Antibody substitutions at the surface of HlyU

The binder covers a patch of the transcriptional activator HlyU from Hyphomicrobiales where a loop lies between a helix and a region of strands. The loop offers exposed backbone and hydrophobic side chains, while the helix and strands bring charged and polar groups. The binder is an antibody Fv with chains VH and VL.

Target sequence, possibly a single domain of the protein: MASFLSNILSIFSGGGKSAEPSGTAAEPVEHGGCLIHATPIREGSQFRLAGRIEKDVNGEVLERTFVRADVFTSMDDAVEYTVKKAQQIIDQNGPSLFADGAKSRSA

Starting design: VH: QVQLVQSGAEVKKPGASVKVSCKAFGYTFTKYLMHWVRQAPGQGLEWVGWINPKTGVTRYAQKFQGRVTMTRDTSISTAYMELSRLRSDDTAVYYCARGLGPSQGGLGSWGQGTMVTVSS VL: DIQMTQSPSSVSASVGDRVTIACQASQYIFQDLNWYQQRPGKAPQLLIYAANTLQSGVPSRFSGSGSGTDFTLTINSLQPEDFATYYCQQYFDYPLTFGGGTKLEIK

The predicted pose of the binder on its target:
């Protein structure tokens, strides 16, 4: 558990070359051996539920992205419910979430 | 407790417009989207759209785009839905509804409904 | 648009019976599905959200299950007040869409 999170964070901190938009970044959340990044999409003055789930599989970080119809009037709510949605996706899919080995896909 | 109170029944002729109101009580009006859902007599439920009461931004189902306008007055916690160029198949009960919390996951609070009858 | 198909369109049952109502989505919707109860002459009331999460105040005889495209509402030990029409509704993508309804008649 701790070594997976350390590997994920180390990969990302070592790979960045350009400034990332930091205004909407929430702290990553660990759940079920995965790392959750809540990245709601600003649509004018509201925020759509969106994020990504990452897992280190044999030294490679695999990614599952999700966007939903849900919109929120505040960023804090959008982040909270994005994390809840991600946890739901992890729990319901279990091992199948990353079983196809795809480097990145929607979930 | 959350309560949504709608304006009274309307009878309209084809080609007219109708504006239905929905006054909100018991919560911070600007924190939650307000949805509108309609139900023709003896039929199922149909989502019309929503308004963000904080900003006035809207989203409509495509079939209503160009005929529906949703607005609000935050000073009296009231949402409005106006439907123009009415036709007989617009006859329905129109509901306002709010999500459970900030999430849109389920419409947990509903107005009592406003019957709109379009007849020649 | 995501079409939601409910079956049966009506069902008759006795008090104490177990009733199941099916809802099928025309495409994958994960668990982004609600169930509503509508008594004659009344506004709909939310029973279940996120496919299987019981709304506060709803009796435990109601339950929901399913993921992906196939969903079920179950009423265990049917009561006289359960006479109503039941609707499923997806919130995976816009426009939000409802099933055609299932009318439950008590013998």

Every structure and outcome here is computed, and none has been checked by experiment. Residues are numbered sequentially along each chain, not by an antibody scheme. Binder residues carry the prefix VH or VL, and those without one belong to the target. Each candidate makes one substitution in the template, the best design so far, and is compared with it.

1. VL F30->S replaces a CDR-L1 ring that rests against K85, Q88, I89 and Q92 on the target helix. Predicted affinity falls, and the starting design remains the template. The candidate has no reliable bound structure, so its new contacts are unknown. Serine is probably too small and polar to cover I89 and the aliphatic stems of its neighbours.

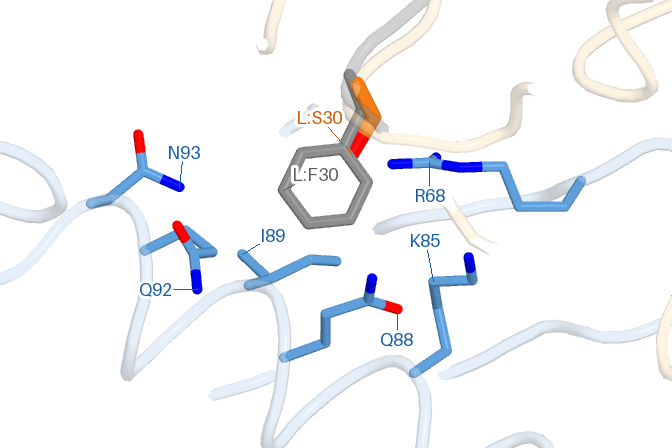
VL F30->S is overlaid on the template's pose near K85, Q88, I89 and Q92, with the old side chain gray, the new one orange and target residues blue. Here and below, any dashes link polar atoms that lie close in one sampled model; the discussion ignores those that don't recur across predictions.

2. VL Q31->N shortens a CDR-L1 side chain that hydrogen-bonds to Q88 and Q92 and also leans on Q92. Predicted affinity is far lower, so glutamine stays. No dependable pose emerges. Asparagine keeps the amide but loses a methylene, which suggests that reaching the helix matters as much as carrying the polar group.

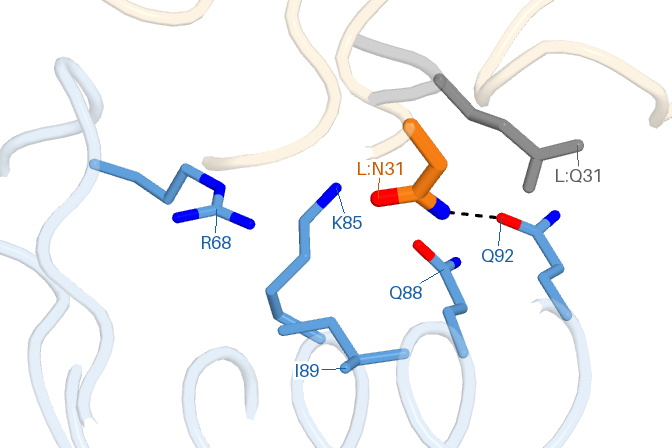
VL Q31->N appears with target R68, K85, Q88, I89 and Q92.

3. VH P102->A changes a CDR-H3 proline nestled against F72, D77 and Y81. Predicted affinity falls sharply, and the template is unchanged. The candidate cannot be placed with confidence. Proline both fits well against aromatic rings and restricts its own backbone, so alanine may cost packing, loop shape or both.

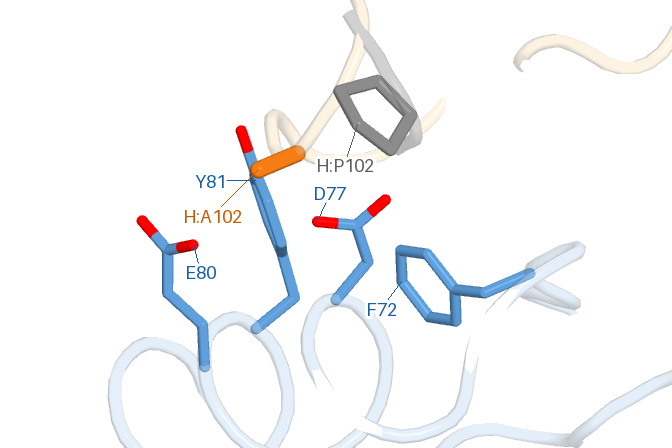
VH P102->A is overlaid on the template's pose beside target F72, D77 and Y81.

4. VH V57->L enlarges a CDR-H2 residue that only grazes S45 and Q46. This candidate has lower predicted affinity and is set aside. Its binding geometry is uncertain. A light contact need not mean spare room, and the compact, beta-branched valine may suit this spot better than the longer leucine.

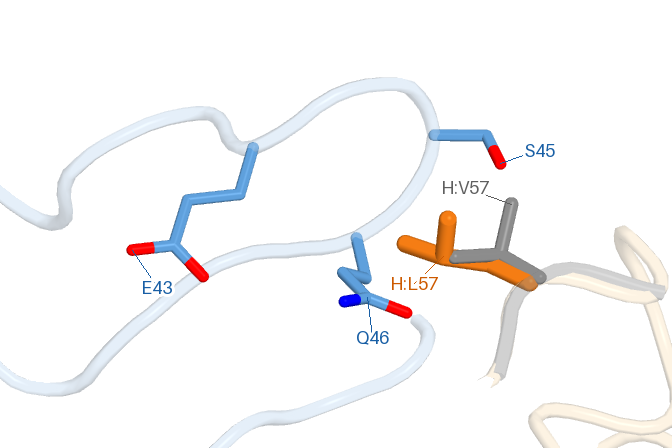
VH V57->L is superposed on the template near target E43, S45 and Q46.

5. VH Y32->L removes a CDR-H1 aromatic ring that makes only glancing contact with T73. Predicted affinity is much lower, and tyrosine is retained. There is no trustworthy pose, and the faint original contact does not explain so large a loss. The ring might instead support the antibody's own loops.

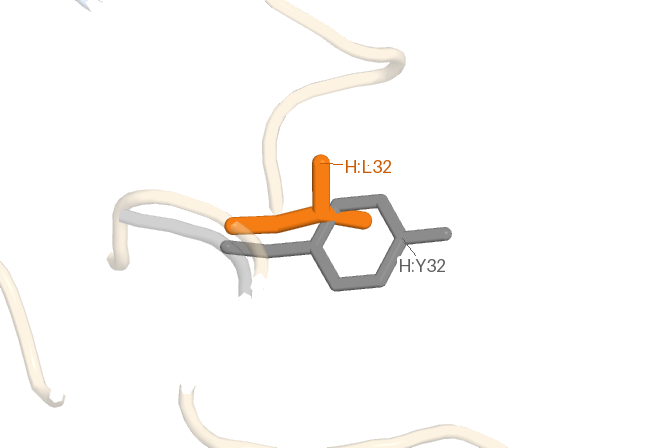
VH Y32->L is overlaid on the template's pose, with no target residue close enough to draw.

6. VH T55->V exchanges a hydroxyl for a methyl group where CDR-H2 sits against S45. Predicted affinity rises, and this candidate becomes the template. The valine only brushes S45, while VH L33 loses its packing against V71 and VL Q31 its hydrogen bond to Q92. These contacts do not account for the gain, though a nonpolar group may be cheaper to shield from water here.

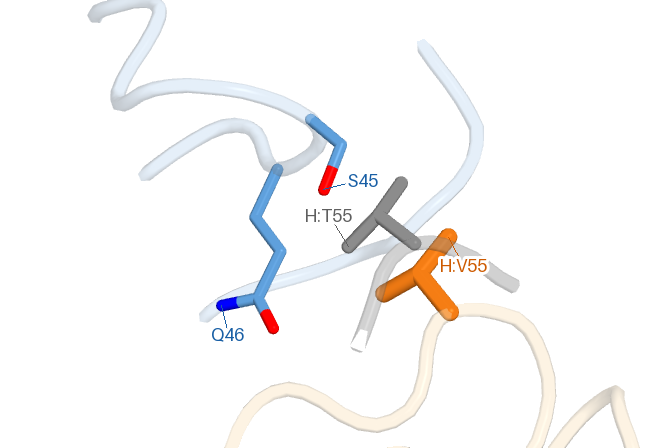
VH T55->V is shown beside target S45 and Q46.

7. VL F30->L puts an aliphatic side chain in place of the ring, which in this template lies against Q88, I89 and Q92. Predicted affinity falls steeply, so phenylalanine stays. The bound arrangement is unresolved. Since both serine and leucine do worse, the helix seems to favor a broad, flat ring, with hydrophobicity alone being insufficient.

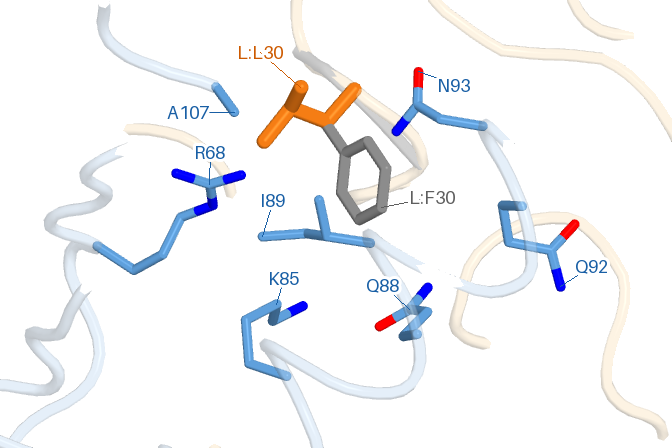
VL F30->L is superposed on the template near target Q88, I89 and Q92.

8. VL D32->L replaces the CDR-L1 carboxylate that forms salt bridges with R68 and K85. The result is a far lower predicted affinity, and the template stands. No convincing pose is found. Leucine branches much as aspartate does, but it would presumably leave the target's positive charges beside a greasy group with nothing to balance them.

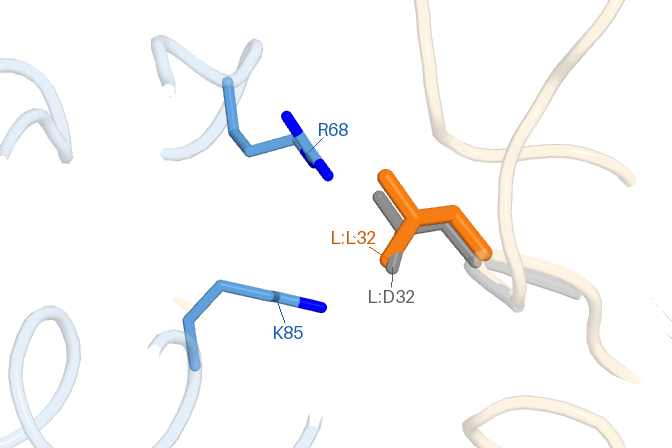
VL D32->L is overlaid on the template's pose with target R68 and K85.

9. VL F92->L alters a CDR-L3 ring that lies against R68. Predicted affinity is lower, and the substitution is dropped. Leucine still touches R68 and makes a backbone hydrogen bond with A69. Elsewhere, VH K31 gains a salt bridge to D77 and VH L33 regains V71, but VL F30 leaves Q88, I89 and Q92 for S106. Losing that helix packing plausibly outweighs the additions.

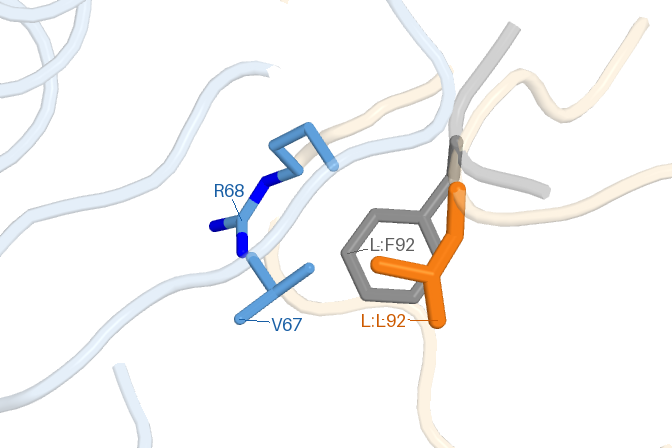
VL F92->L appears next to target V67 and R68.

10. VL D32->W puts a bulky indole where aspartate pairs with R68 and K85. Predicted affinity falls a long way, and aspartate is kept. This complex cannot be modelled reliably. Tryptophan can stack against cations, but it shares leucine's lack of charge, which is the simplest explanation for both results.

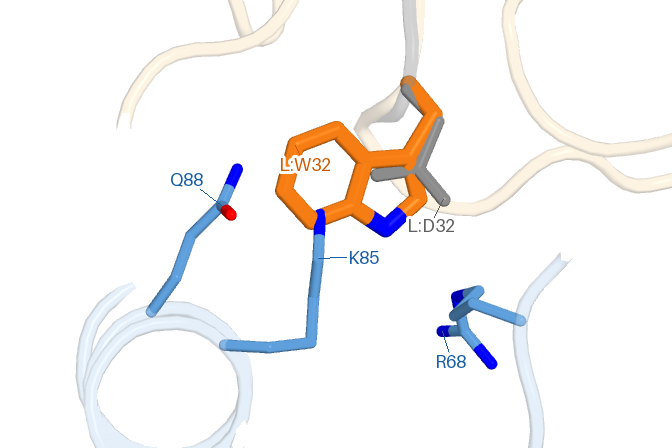
VL D32->W is superposed on the template beside target R68, K85 and Q88.

11. VL Y94->E replaces a CDR-L3 tyrosine that rests on A69 and hydrogen-bonds to its backbone. Predicted affinity is higher, so the substitution joins VH T55->V in the template. Glutamate only skims R48 and A69, while VH K54 gains a hydrogen bond to the T73 backbone. No salt bridge appears at the new residue, but its charge may ease the repulsion between R48 and nearby VH R59.

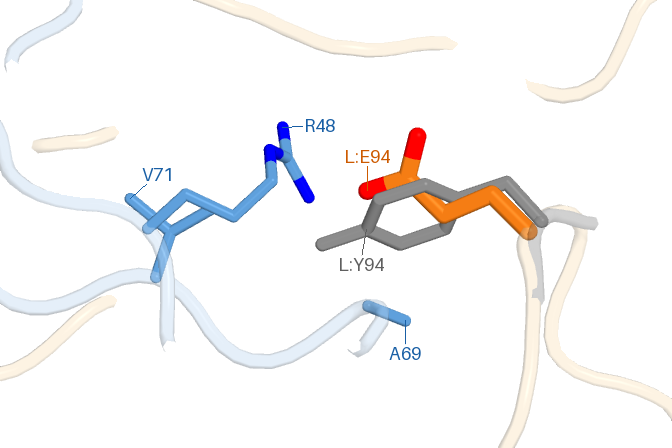
VL Y94->E is shown with target R48, A69 and V71.

12. VH G105->I adds a branched side chain to a CDR-H3 position that scarcely reaches D70. Predicted affinity is essentially unchanged, and the template keeps glycine. Isoleucine touches D70 just as lightly, although VH W50 picks up packing against Q46. The extra bulk probably finds little target surface to cover.

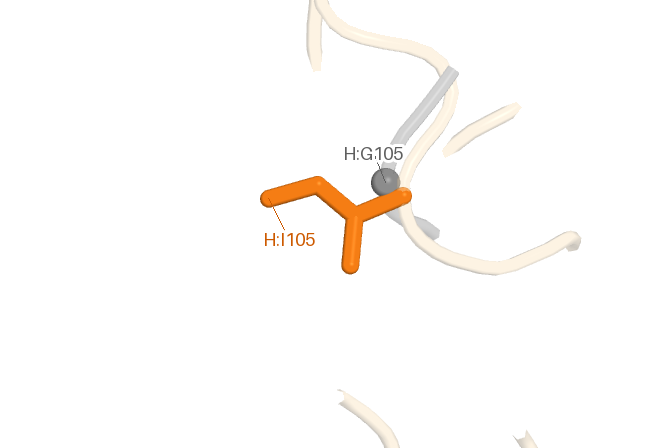
VH G105->I is shown with no target residue near enough to draw.

13. VH K54->Q neutralizes a CDR-H2 lysine that lies against T73 and hydrogen-bonds to its backbone. There is a large fall in predicted affinity, so lysine remains. Glutamine still rests on T73 and hydrogen-bonds to it, though no longer to the backbone. That modest difference hardly explains the outcome; lysine's charge or reach may contribute.

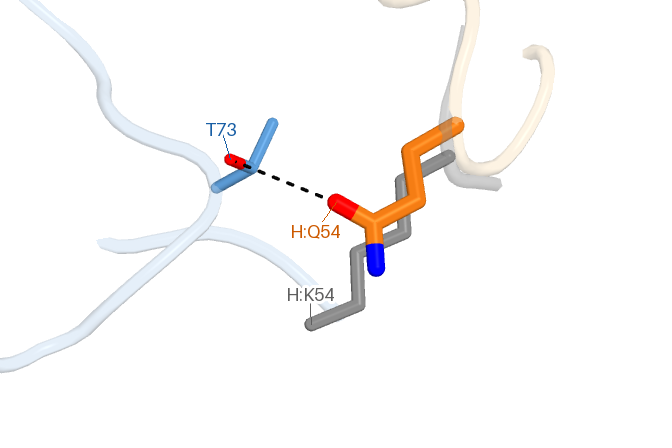
VH K54->Q appears beside target T73.

14. VL Y91->D swaps a CDR-L3 ring in light contact with A69, D70 and K85 for a short acid. Predicted affinity is far lower, and the candidate is discarded. Aspartate grazes only A69. VH W50 and VH N52 gain packing on Q46, but VH K54 loses its backbone bond to T73, and VL F30 trades Q88 and I89 for S106. The tyrosine may brace the interface, and an acid near D70 may also be repelled.

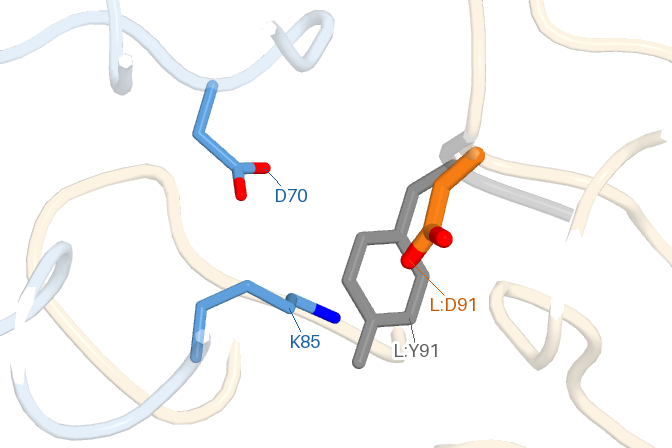
VL Y91->D is drawn with target D70 and K85.

15. VH K31->N changes a CDR-H1 residue whose backbone hydrogen-bonds to T73. Predicted affinity falls heavily, leaving the template as it is. The candidate has no well-defined pose. Asparagine could make the same backbone bond, so that contact does not explain the loss, but attraction between lysine and nearby D77 might.

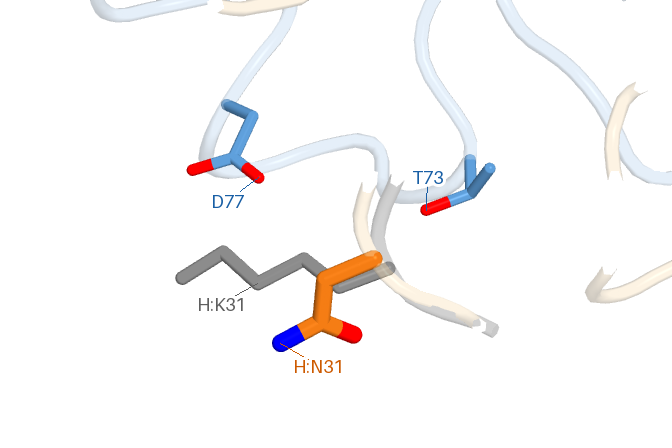
VH K31->N is overlaid on the template's pose near target T73 and D77.

16. VL F92->L is now made in the template carrying VL E94, where the phenylalanine covers R68 and shares a backbone hydrogen bond with A69. Predicted affinity is much lower, and the ring stays. Leucine touches L5 and R68 but lacks the A69 bond. New contacts join VL F30 to A107, VL D32 to R68 and the VL A50 backbone to Q92, while VH K54 loses its bond to T73. As in candidate 9, VL F30 leaves Q88 and I89, suggesting that VL F92 helps seat CDR-L1 on the helix.

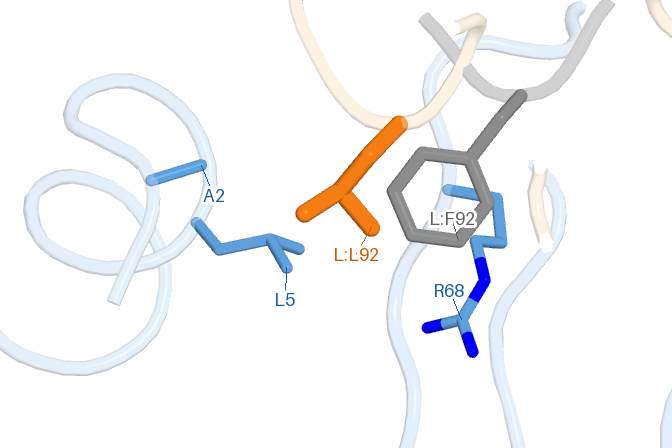
VL F92->L is shown with target A2, L5 and R68.

17. VH Q104->G removes the side chain of a CDR-H3 residue that presses on D70 and hydrogen-bonds to it through its own backbone. Predicted affinity rises, making this the template. Glycine has no persistent target contact, but neighbouring VH S103 gains a hydrogen bond to the V71 backbone, perhaps because the more flexible loop can settle differently. VH K54 loses its bond to the T73 backbone, so that bond appears dispensable.

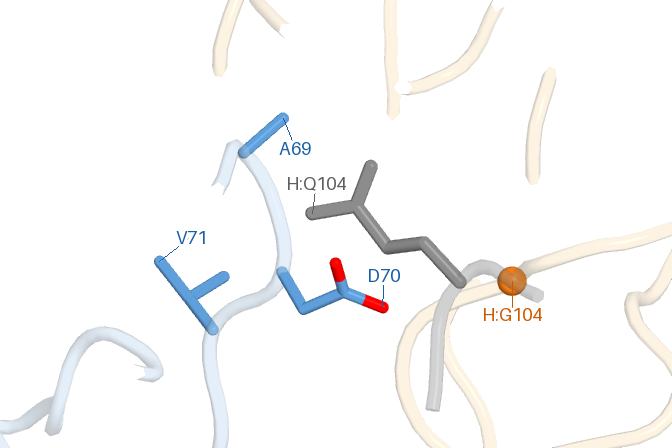
VH Q104->G appears near target A69, D70 and V71.

18. VL E94->Y restores the original tyrosine where glutamate now only brushes A69. Predicted affinity is far lower, and glutamate is retained. Tyrosine again rests on A69 and hydrogen-bonds to its backbone, so direct contacts do not explain the ranking. The result agrees with candidate 11 and may reflect a longer-range benefit of negative charge, or a cost of fitting in the ring.

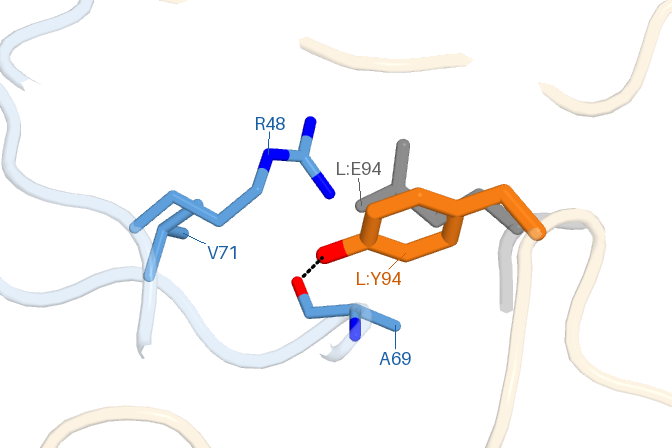
VL E94->Y is drawn beside target R48, A69 and V71.

The best design overall is candidate 17, which carries VH T55->V, VL Y94->E and VH Q104->G. Its predicted affinity is far higher than that of the starting design, and its interface is modelled with moderate confidence.

Final design: VH: QVQLVQSGAEVKKPGASVKVSCKAFGYTFTKYLMHWVRQAPGQGLEWVGWINPKVGVTRYAQKFQGRVTMTRDTSISTAYMELSRLRSDDTAVYYCARGLGPSGGGLGSWGQGTMVTVSS VL: DIQMTQSPSSVSASVGDRVTIACQASQYIFQDLNWYQQRPGKAPQLLIYAANTLQSGVPSRFSGSGSGTDFTLTINSLQPEDFATYYCQQYFDEPLTFGGGTKLEIK

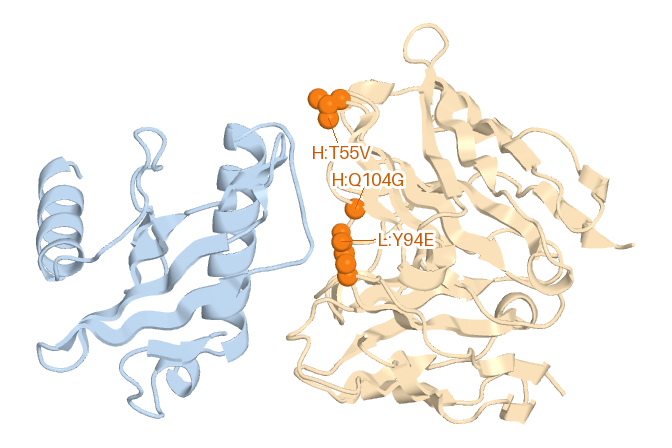
The whole final complex shows the target in pale blue and the binder in pale orange, with side chains that differ from the start as orange spheres.

On the target helix, the predictions favor an aromatic ring at VL F30 and a long amide at VL Q31. They favor an acid at VL D32 to pair with R68 and K85, and a ring at VL F92 to lie against R68. In CDR-H3, the preferred arrangement has VH P102 against F72 and Y81, with glycine at VH 104 and VH S103 bonded to the V71 backbone. VH L33, W50, N52 and R59 complete the modelled contacts with V71, Q46 and E43, although no candidate tests them.

Around these contacts, the predictions prefer glutamate to tyrosine at VL 94, compact valines at VH 55 and VH 57, and lysines at VH 31 and VH 54. Isoleucine at VH 105 is tolerated without benefit. They argue against removing the charge of VL D32, shortening the side chains that reach the helix, or assuming that lightly contacting rings such as VH Y32 and VL Y91 are spare. Above all, they disfavor substitutions that pull VL F30 off Q88 and I89, even when new contacts appear elsewhere.